# Fitting a minibinder to the surface of GlcR

A protein surface that mixes oily side chains with charged ones poses an awkward problem. A binder can gain by covering the hydrophobic parts, but it pays for every polar group it pulls out of water without supplying a new partner. This site on the HTH-type transcriptional repressor GlcR is such a mixture, with prolines, valine and leucines lying among arginines, glutamates and exposed backbone.

The target sequence: MLTAERKRWLLDVLKSEGKLLASDLSKRLGVSEDTVRRDLRELDKAGLLQRVHGGALPRSQTSIDYTEREKESTEAKEEIGEAAARLLRPGEVVAIDGGTTPLAVAEHLPADLALTVVTHSLPAVEVLSGHPKVDCVVVGGRLIKRYRATVGIAAVDAYRMLRPDACVLGAAGVHPVGGVTIFDGEEAEVKRAMVEHAARVIVVVAGEKLGTVAPYLLIPASRITHLVTDPSASEDAVQSLRELGVEVVVA

The starting minibinder: MEKDFRKLTPEEFIELIEREYEAGRLKTREERKEMLRIIREWGEANGMDIDVKDYYEILFTEYIFFGKR

Structure prediction before any mutation:
């Protein structure tokens, strides 16, 4: 089998089976695991899949630019935001992530819900500045304009001192084995600090992001307490998450 | 039923996960949740940072879904 035919076959298997395992592929192709790992490395470099330990998973296709993400899945995000807001209780301290799906949660907080919200998201701060009962704590730092959020050691340190009742976390991809993942390492540092000591971890993502991964891990999927998503989510991914103890809400 | 798992070395803890998997004691949602609790308590008792704790939860998840090792 030619190298080009083998790589095409690997991508077809990834699409149909949802994962690539180097040892399984070595047996099925009659080649060494090193040959398979080399092929996976080349496909990963080309952005066609995401390498993980022992194999590869489907790579997230989420836009990295906040402006582009604003235009994606708008109806789903509103329903997800409304459903996730119902998981928050009066008097809680809640960390709300950057990104357009976590913003929808902030937008749907009932006017009579008294919370303390801690956030590094400029759009979330803007929305919450008008909320009659939310006390908003702004996490400062260096502003990354394309994400409309702050990053850096000041933001990380602020979150490390926090023990929130809930963290509302966005992602580029969510996979039962690959975890909750994003594209940017500097964002990942802030978000890992934000979620580190949260009592509940509420992940909010459009369904198309389930079953996919991006390069930077925030948390294992098993750390999710609630996943709020939409009906486009893969039933297999939803089932696998539920098997880890995740409460999956399909909005 | 386990001896005090909090004192296991990393190698011994991986062996615990493998043994439970091979014995068919990680099949139900409740069994999986209990093992996740044990992983977290073991990590805490041994002063592990969050990246190390995450590694062991991912290793466990790989056994559950891929049958690793």
């Amino acid at each position: 089998m030619l190298t080009a035919e083998r790589k095409r076959w690997l991508l077809d298997v990834l699409k149909s089976e949802g994962k690539l395992l180097a040892s399984d592929l070595s047996k099925r192709l009659g080649v060494s695991e090193d040959t398979v790992r080399r092929d996976l490395r080349e496909l990963d470099k080309a952005g066609l899949l995401q390498r993980v330990h022992g194999g590869a998973l489907p790579r997230s296709q989420t836009s990295i630019d906040y402006t582009e993400r604003e235009k994606e899945s708008t109806e789903a995000k509103e329903e997800i935001g409304e459903a996730a807001a119902r998981l928050l209780r009066p008097g809680e301290v809640v960390a709300i992530d950057g990104g357009t799906t976590p913003l929808a949660v902030a937008e749907h907080l009932p006017a009579d819900l008294a919370l303390t919200v801690v956030t590094h998201s400029l759009p979330a701060v803007e929305v919450l500045s008008g909320h009659p009962k939310v006390d908003c704590v702004v996490v400062g730092g260096r502003l990354i304009k394309r994400y409309r959020a702050t990053v850096g050691i000041a933001a990380v340190d602020a979150y490390r001192m926090l023990r929130p009742d809930a963290c509302v976390l966005g992602a580029a991809g969510v996979h039962p084995v690959g975890g909750v993942t994003i594209f940017d390492g500097e964002e990942a540092e802030v978000k890992r600090a934000m979620v580190e000591h949260a009592a509940r971890v509420i992940v909010v993502v459009a369904g198309e992001k389930l079953g996919t991964v991006a390069p930077y891990l925030l948390i294992p999927a098993s750390r999710i307490t609630h996943l709020v998503t939409d009906p486009s989510a893969s039933e297999d991914a939803v089932q696998s998450l539920r098997e880890l103890g995740v409460e999956v809400v399909v909005a | 039923m386990e001896k005090d798992f909090r004192k296991l070395t990393p190698e011994e803890f991986i062996e615990l996960i493998e043994r439970e998997y091979e014995a068919g004691r990680l099949k139900t949602r409740e069994e999986r949740k209990e093992m996740l609790r044990i992983i977290r308590e073991w990590g805490e008792a041994n002063g592990m940072d969050i990246d190390v704790k995450d590694y062991y939860e991912i290793l466990f998840t790989e056994y559950i879904f891929f049958g690793k090792r």

All structures and binding outcomes here were estimated by computation, and none has been measured.

The starting binder met GlcR with its second and third helices. On helix 2, Arg29, Arg32, Lys33, Leu36 and Arg40 faced the target's Ser222 and the stretch from Arg242 to Gly245. Helix 3 ran across the target's Pro220 and Val177, presenting Phe65 and Phe66 near its end. Each variant was made from the best design so far, called the working design, and compared with it.

## 1. K33R + E57R

The model suggested that K33R + E57R left affinity for the target lower than before. The binder's Lys33 had rested against the target's Gly245, while Glu57, on helix 3, had touched the target's Pro220 and hydrogen-bonded to Ser222. The variant could not be placed reliably, so its contacts were unknown. An arginine at 57 may have been repelled by the target's nearby Arg223, though either mutation could have been responsible. Neither was kept.

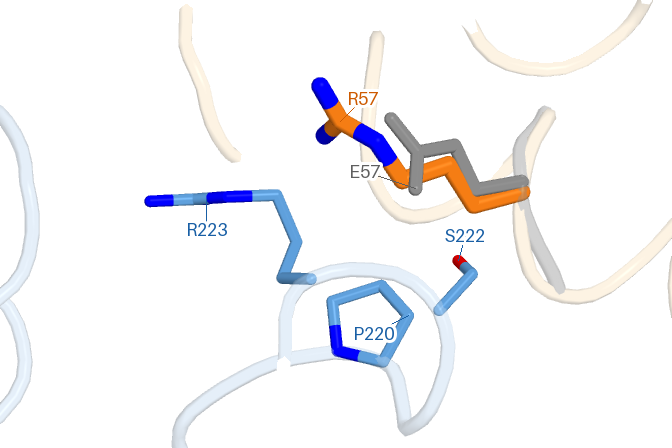
E57R laid onto the earlier design's pose near target Pro220, Ser222 and Arg223, with the old side chain gray, the new one orange and target residues blue. Here and below, any dashes link polar atoms that lie close in one sampled model; the text goes by what most predictions agree on, which may be fewer bonds.

## 2. D49S + T61A

In a word, the prediction for D49S + T61A was better. Binder position 49, in a loop, made no lasting target contact as either aspartate or serine. On helix 3, Ala61 sat against the target's Val177 just as threonine had, and the binder's Ile58 newly reached the target's Leu217. The smaller side chain plausibly let the helix settle onto this hydrophobic patch, although the loop mutation may also have contributed. Both entered the working design.

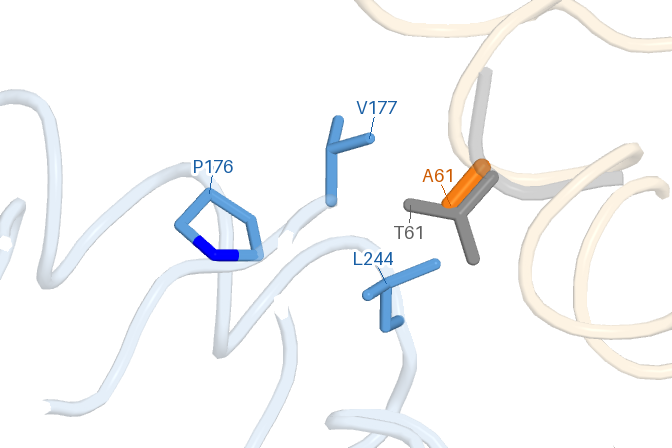
T61A beside target Pro176, Val177 and Leu244.

## 3. R32Q

Predicted affinity after R32Q stood far below that of the working design. Arg32, on the binder's helix 2, had formed a salt bridge with the target's Glu243. Glutamine is shorter and uncharged, and with it no dependable complex emerged. The contacts therefore could not show whether charge, reach or the particular fit of glutamine was the problem. The mutation was dropped.

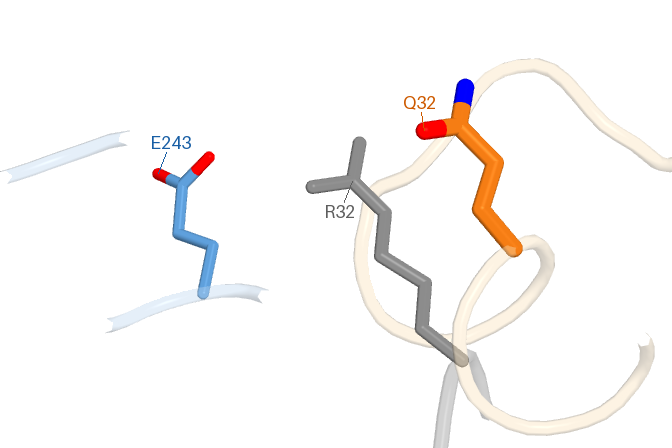
R32Q beside target Glu243.

## 4. I50G + E57S

The I50G + E57S variant was predicted to bind far less tightly than the working design, and its position on the target was uncertain. On helix 3, Ile50 had leaned on the target's Glu196, and Glu57 had engaged the target's Pro220 and Ser222. Glycine removes a side chain and tends to loosen helices, while serine may have been too short to replace glutamate's hydrogen bond. Either could explain the loss, and both were discarded.

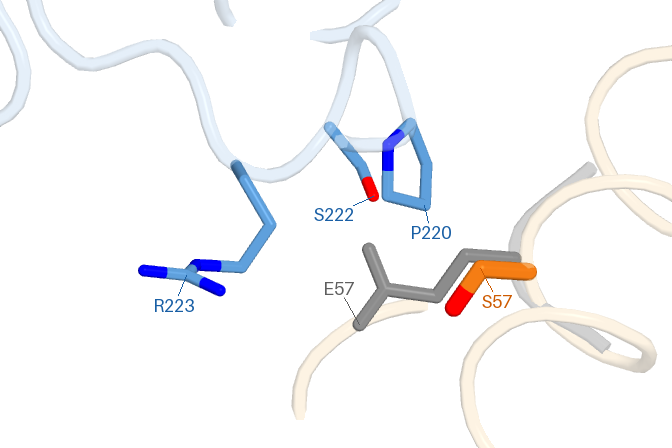
E57S with target Pro220, Ser222 and Arg223.

## 5. L36N

According to the model, L36N lowered affinity. The new asparagine on helix 2 still touched the target's Ser222, as leucine had, but the binder's Arg40, one turn along, lost its hydrogen bond to that serine's backbone. Leucine may have helped by holding its neighbor in position or sheltering the bond from water, so the cost of this mutation seemed to fall on another residue. Leu36 stayed.

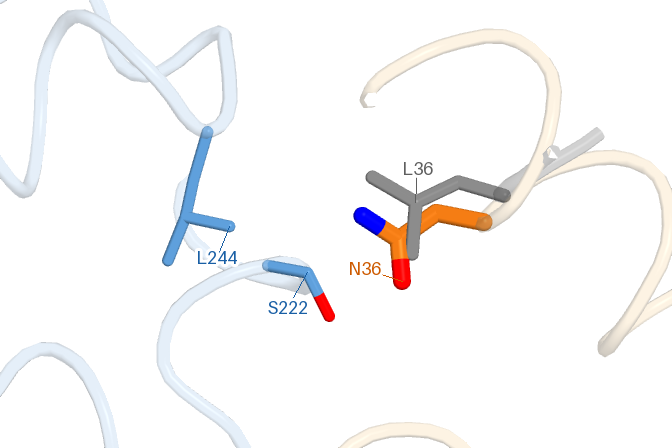
L36N with target Ser222 and Leu244.

## 6. R29K + F65W

The computed verdict on R29K + F65W was much worse. The binder's Arg29 had hydrogen-bonded to the backbone of the target's Arg242, and Phe65 had nestled among the target's Pro176, Val177, Ser240 and Leu244. No trustworthy arrangement was found for the variant. Lysine retains the positive charge, whereas tryptophan adds considerable bulk, so crowding at 65 was a reasonable but unproven explanation. The pair was set aside.

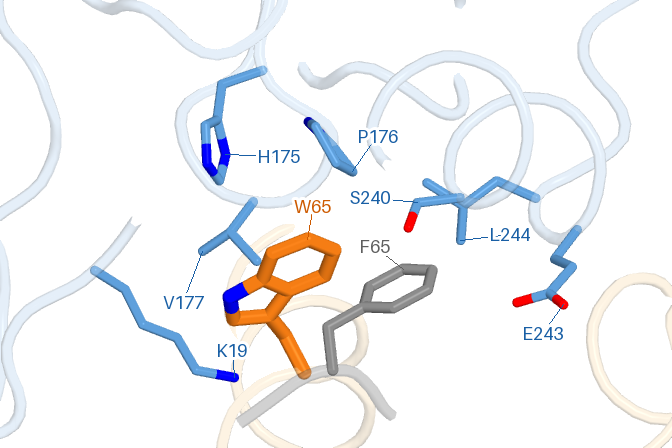
F65W among target residues including Pro176, Val177, Ser240 and Leu244.

## 7. A61N

After A61N, modelled affinity fell below that of the working design. Asparagine still touched the target's Val177, but the binder shifted. Its Arg29 now met the target's Glu243, its Ile58 met Gly178, and its Phe65 made a backbone hydrogen bond with Lys19.

In exchange, helix 2 lost Arg29's hydrogen bond to target Arg242, Arg32's salt bridge to target Glu243 and Leu36's contact with target Ser222. A larger, polar residue against valine apparently nudged the binder into a poorer fit. Ala61 was retained.

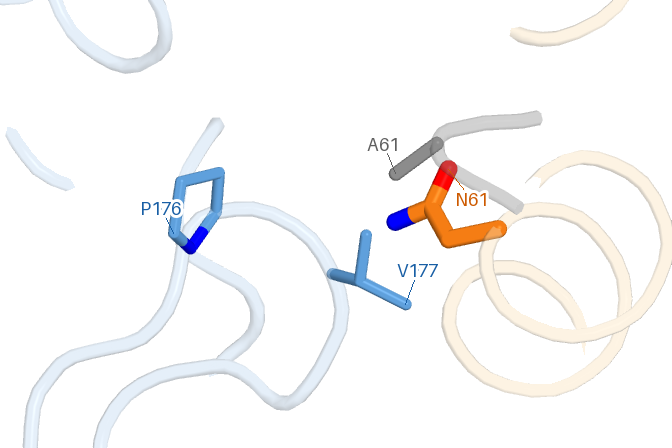
A61N beside target Pro176 and Val177.

## 8. A61V + R69Y

The complex with A61V + R69Y was expected to be much weaker than that of the working design, and its geometry remained unresolved. Ala61 had lain against the target's Val177, and Arg69, at the binder's tail, had hydrogen-bonded to the target's His53. Branched valine may have crowded a close contact, while tyrosine removed the tail's long, positively charged side chain. The effects could not be separated, and neither mutation went forward.

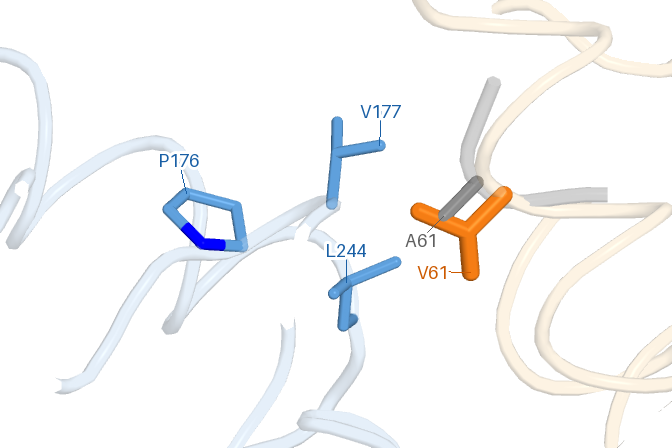
A61V beside target Pro176, Val177 and Leu244.

## 9. R40E + E62L

The model indicated that R40E + E62L left affinity far lower than before. The binder's Arg40 had hydrogen-bonded to the backbone of target Ser222, and its Glu62 had touched target Val177. Glutamate cannot donate hydrogen bonds as arginine does, which offered one explanation. Leucine might seem a natural partner for valine, but without a reliable structure or a separate test, its effect stayed unknown. Both were rejected.

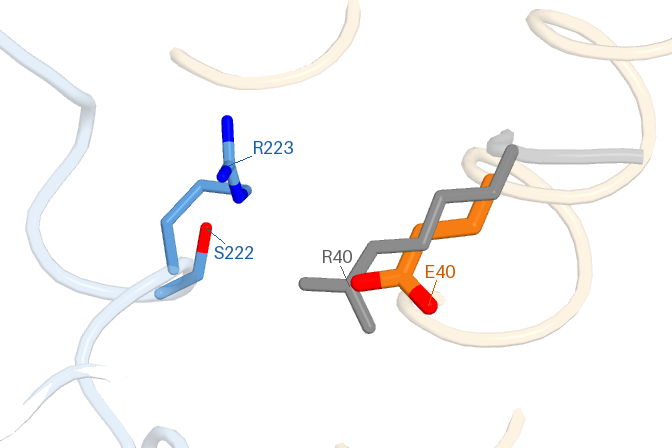
R40E laid onto the earlier design's pose, with target Ser222 and Arg223.

## 10. F65Y

Summed up briefly, the prediction for F65Y was far worse. The mutation added only a hydroxyl to the binder ring that had sat among the target's Pro176, Val177, Ser240 and Leu244, yet the binder no longer docked convincingly. This largely nonpolar niche probably lacked either room or a hydrogen-bond partner for the oxygen. A snug fit would also agree with the earlier tryptophan variant. Phe65 stayed.

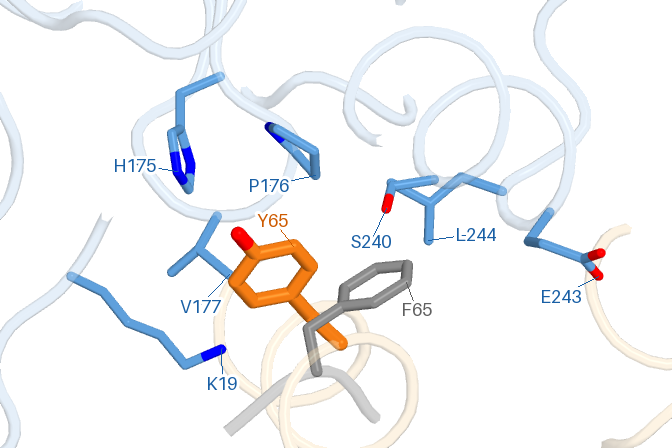
F65Y among target residues including Pro176, Val177, Ser240 and Leu244.

## 11. R40T + R69T

Computed affinity after R40T + R69T stood far below the working design's. The binder's Arg40 had bonded to the backbone of target Ser222, and its Arg69 to target His53. Threonine can also donate a hydrogen bond, but its much shorter reach may have left those partners unserved. With no credible placement for the variant, the loss could not be assigned to either mutation. Both arginines were kept.

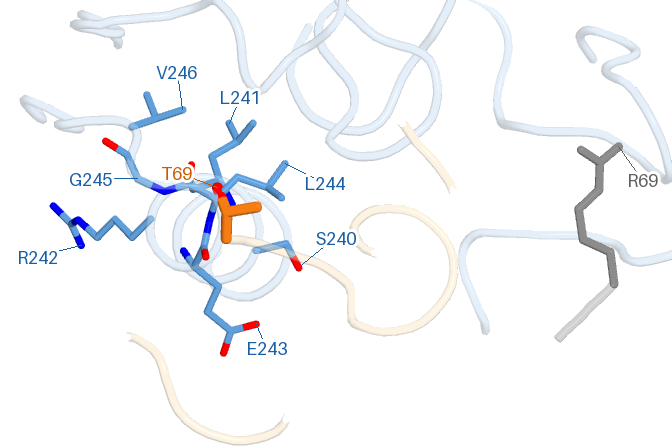
R69T laid onto the earlier design's pose, with target residues Ser240 through Val246.

## 12. L36F + E57D

The L36F + E57D variant was predicted to hold the target much less tightly than the working design. Both binder positions had met the target's Ser222, Leu36 through packing and Glu57 through a hydrogen bond, with Glu57 also lying on target Pro220. The new contacts could not be established. Phenylalanine may have been too bulky, or aspartate too short despite its unchanged charge. Neither was adopted.

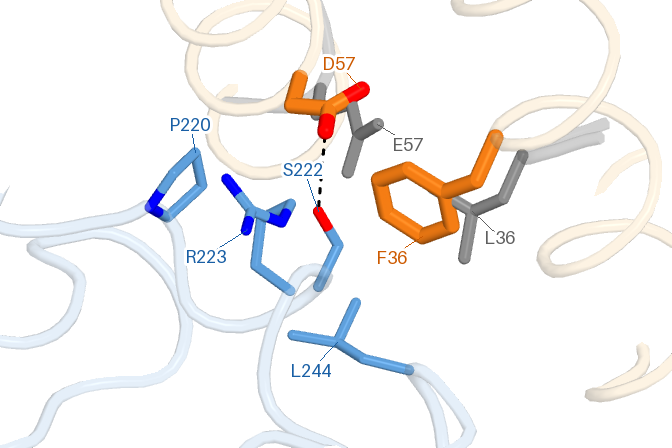
L36F + E57D with target Pro220, Ser222, Arg223 and Leu244.

## 13. R29Q

The model suggested that R29Q left affinity about where it was. Glutamine on helix 2 preserved the hydrogen bond to the backbone of the target's Arg242 and added contact with Glu243. A neutral amide can satisfy a backbone group, so positive charge appeared unnecessary here. With no clear gain, the working design was unchanged.

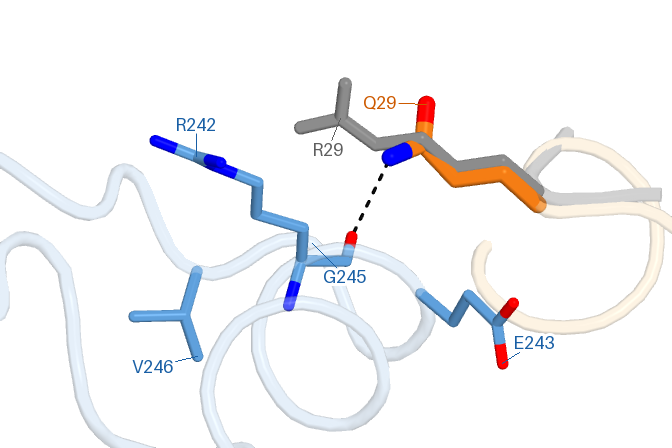
R29Q with target Arg242, Glu243, Gly245 and Val246.

## 14. D54Y

The one-word prediction for D54Y was better. In the working design, Asp54 on helix 3 had touched only the target's Pro220, whereas tyrosine spread across Ile219, Pro220 and Arg223. The binder's Arg40 and Glu57 also gained contact with that target arginine. An aromatic ring offers a broad face to proline and to arginine's long side chain, which likely explained the improvement. Tyr54 joined the working design.

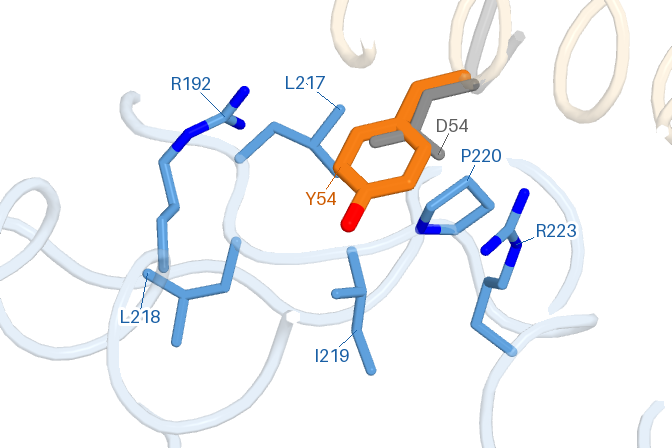
D54Y with target residues including Ile219, Pro220 and Arg223.

## 15. R69V

Predicted affinity after R69V lay far below that of the working design. The binder's terminal Arg69 had hydrogen-bonded to the backbone of the target's His53. Valine found no stable contact, and the binder moved on the target. The arginine may have acted as a tether, a reading consistent with the earlier double mutations that replaced it with tyrosine or threonine. Arg69 was retained.

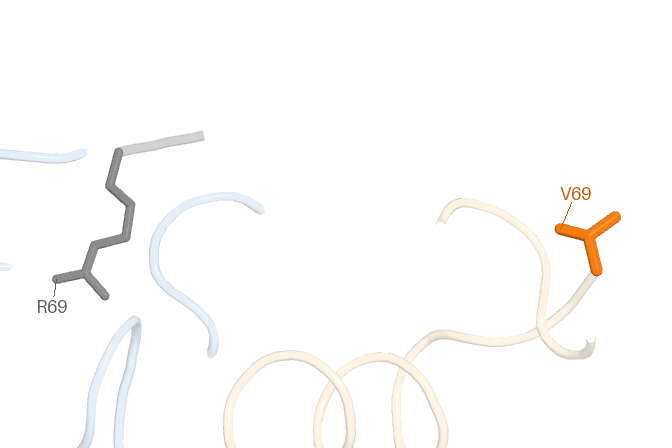
R69V with the old binder laid onto the new pose and no target residue close enough to draw.

## 16. R29Q + R32N

The R29Q + R32N variant was predicted to bind more tightly than the working design, and both mutations were kept. With Tyr54 present, the binder's Arg29 had touched the target's Gly245 and bonded to its backbone. Gln29 kept the packing but bonded to the backbone of target Arg242 instead. Binder Asn32 traded arginine's packing and salt bridge with target Glu243 for a hydrogen bond to that residue's backbone.

Compact amides seemed to suit this exposed backbone, and the salt bridge was dispensable in this setting. The contacts did not explain why glutamine at 32 had fared so poorly, and neither mutation was tested alone alongside Tyr54.

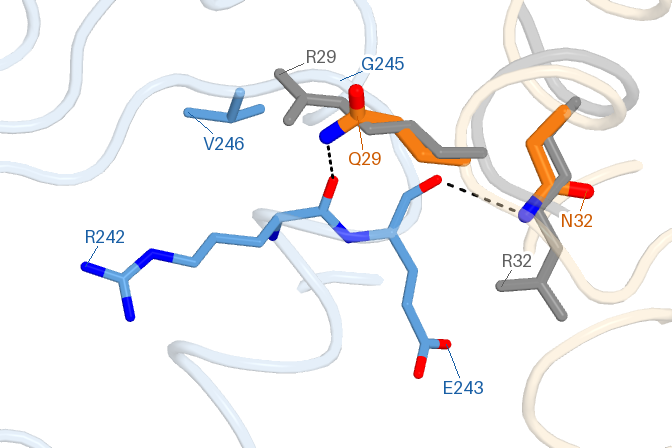
R29Q + R32N with target Arg242, Glu243, Gly245 and Val246.

## What GlcR wants from a binder

The best design carried R29Q + R32N + D49S + D54Y + T61A. It had a confidently modelled interface and was predicted to bind far better than the start.

Its sequence: MEKDFRKLTPEEFIELIEREYEAGRLKTQEENKEMLRIIREWGEANGMSIDVKYYYEILFAEYIFFGKR

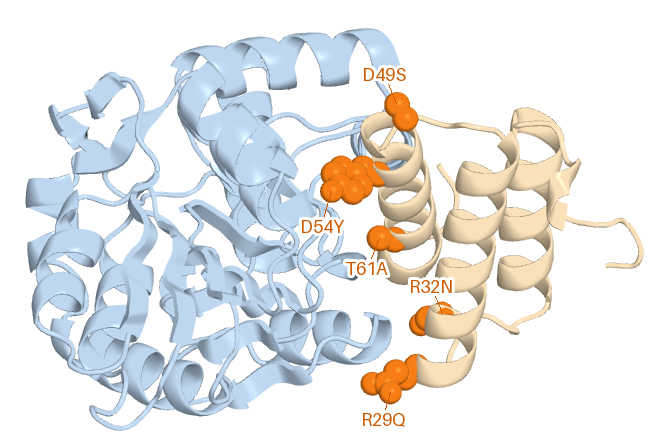
The whole final complex, with the target pale blue, the binder pale orange and side chains that differ from the start as orange spheres.

On binder helix 3, the predictions favored closely fitted packing: tyrosine at 54 over the target's Ile219, Pro220 and Arg223, a small alanine at 61 against target Val177, and phenylalanine at 65 between target Pro176 and Leu244. The binder's Ile58 and Phe66 extended this surface but were never varied.

Around that core, they favored hydrogen-bonding side chains of suitable length. The binder's Arg40 and Glu57, supported by Leu36, engaged the target's Ser222, and Glu57 also formed a salt bridge with target Arg223. Binder Gln29 and Asn32 together met the backbone of target Arg242 and Glu243. Arginine was preferred at binder position 69, although its bond to target His53 was not among the final contacts.

The predictions argued against enlarging the binder's Phe65, placing asparagine at 36 or 61, and replacing Arg69, and against glutamine at 32 on its own. Every variant that altered Arg40 or Glu57 also lost predicted affinity, though always in company with a second mutation.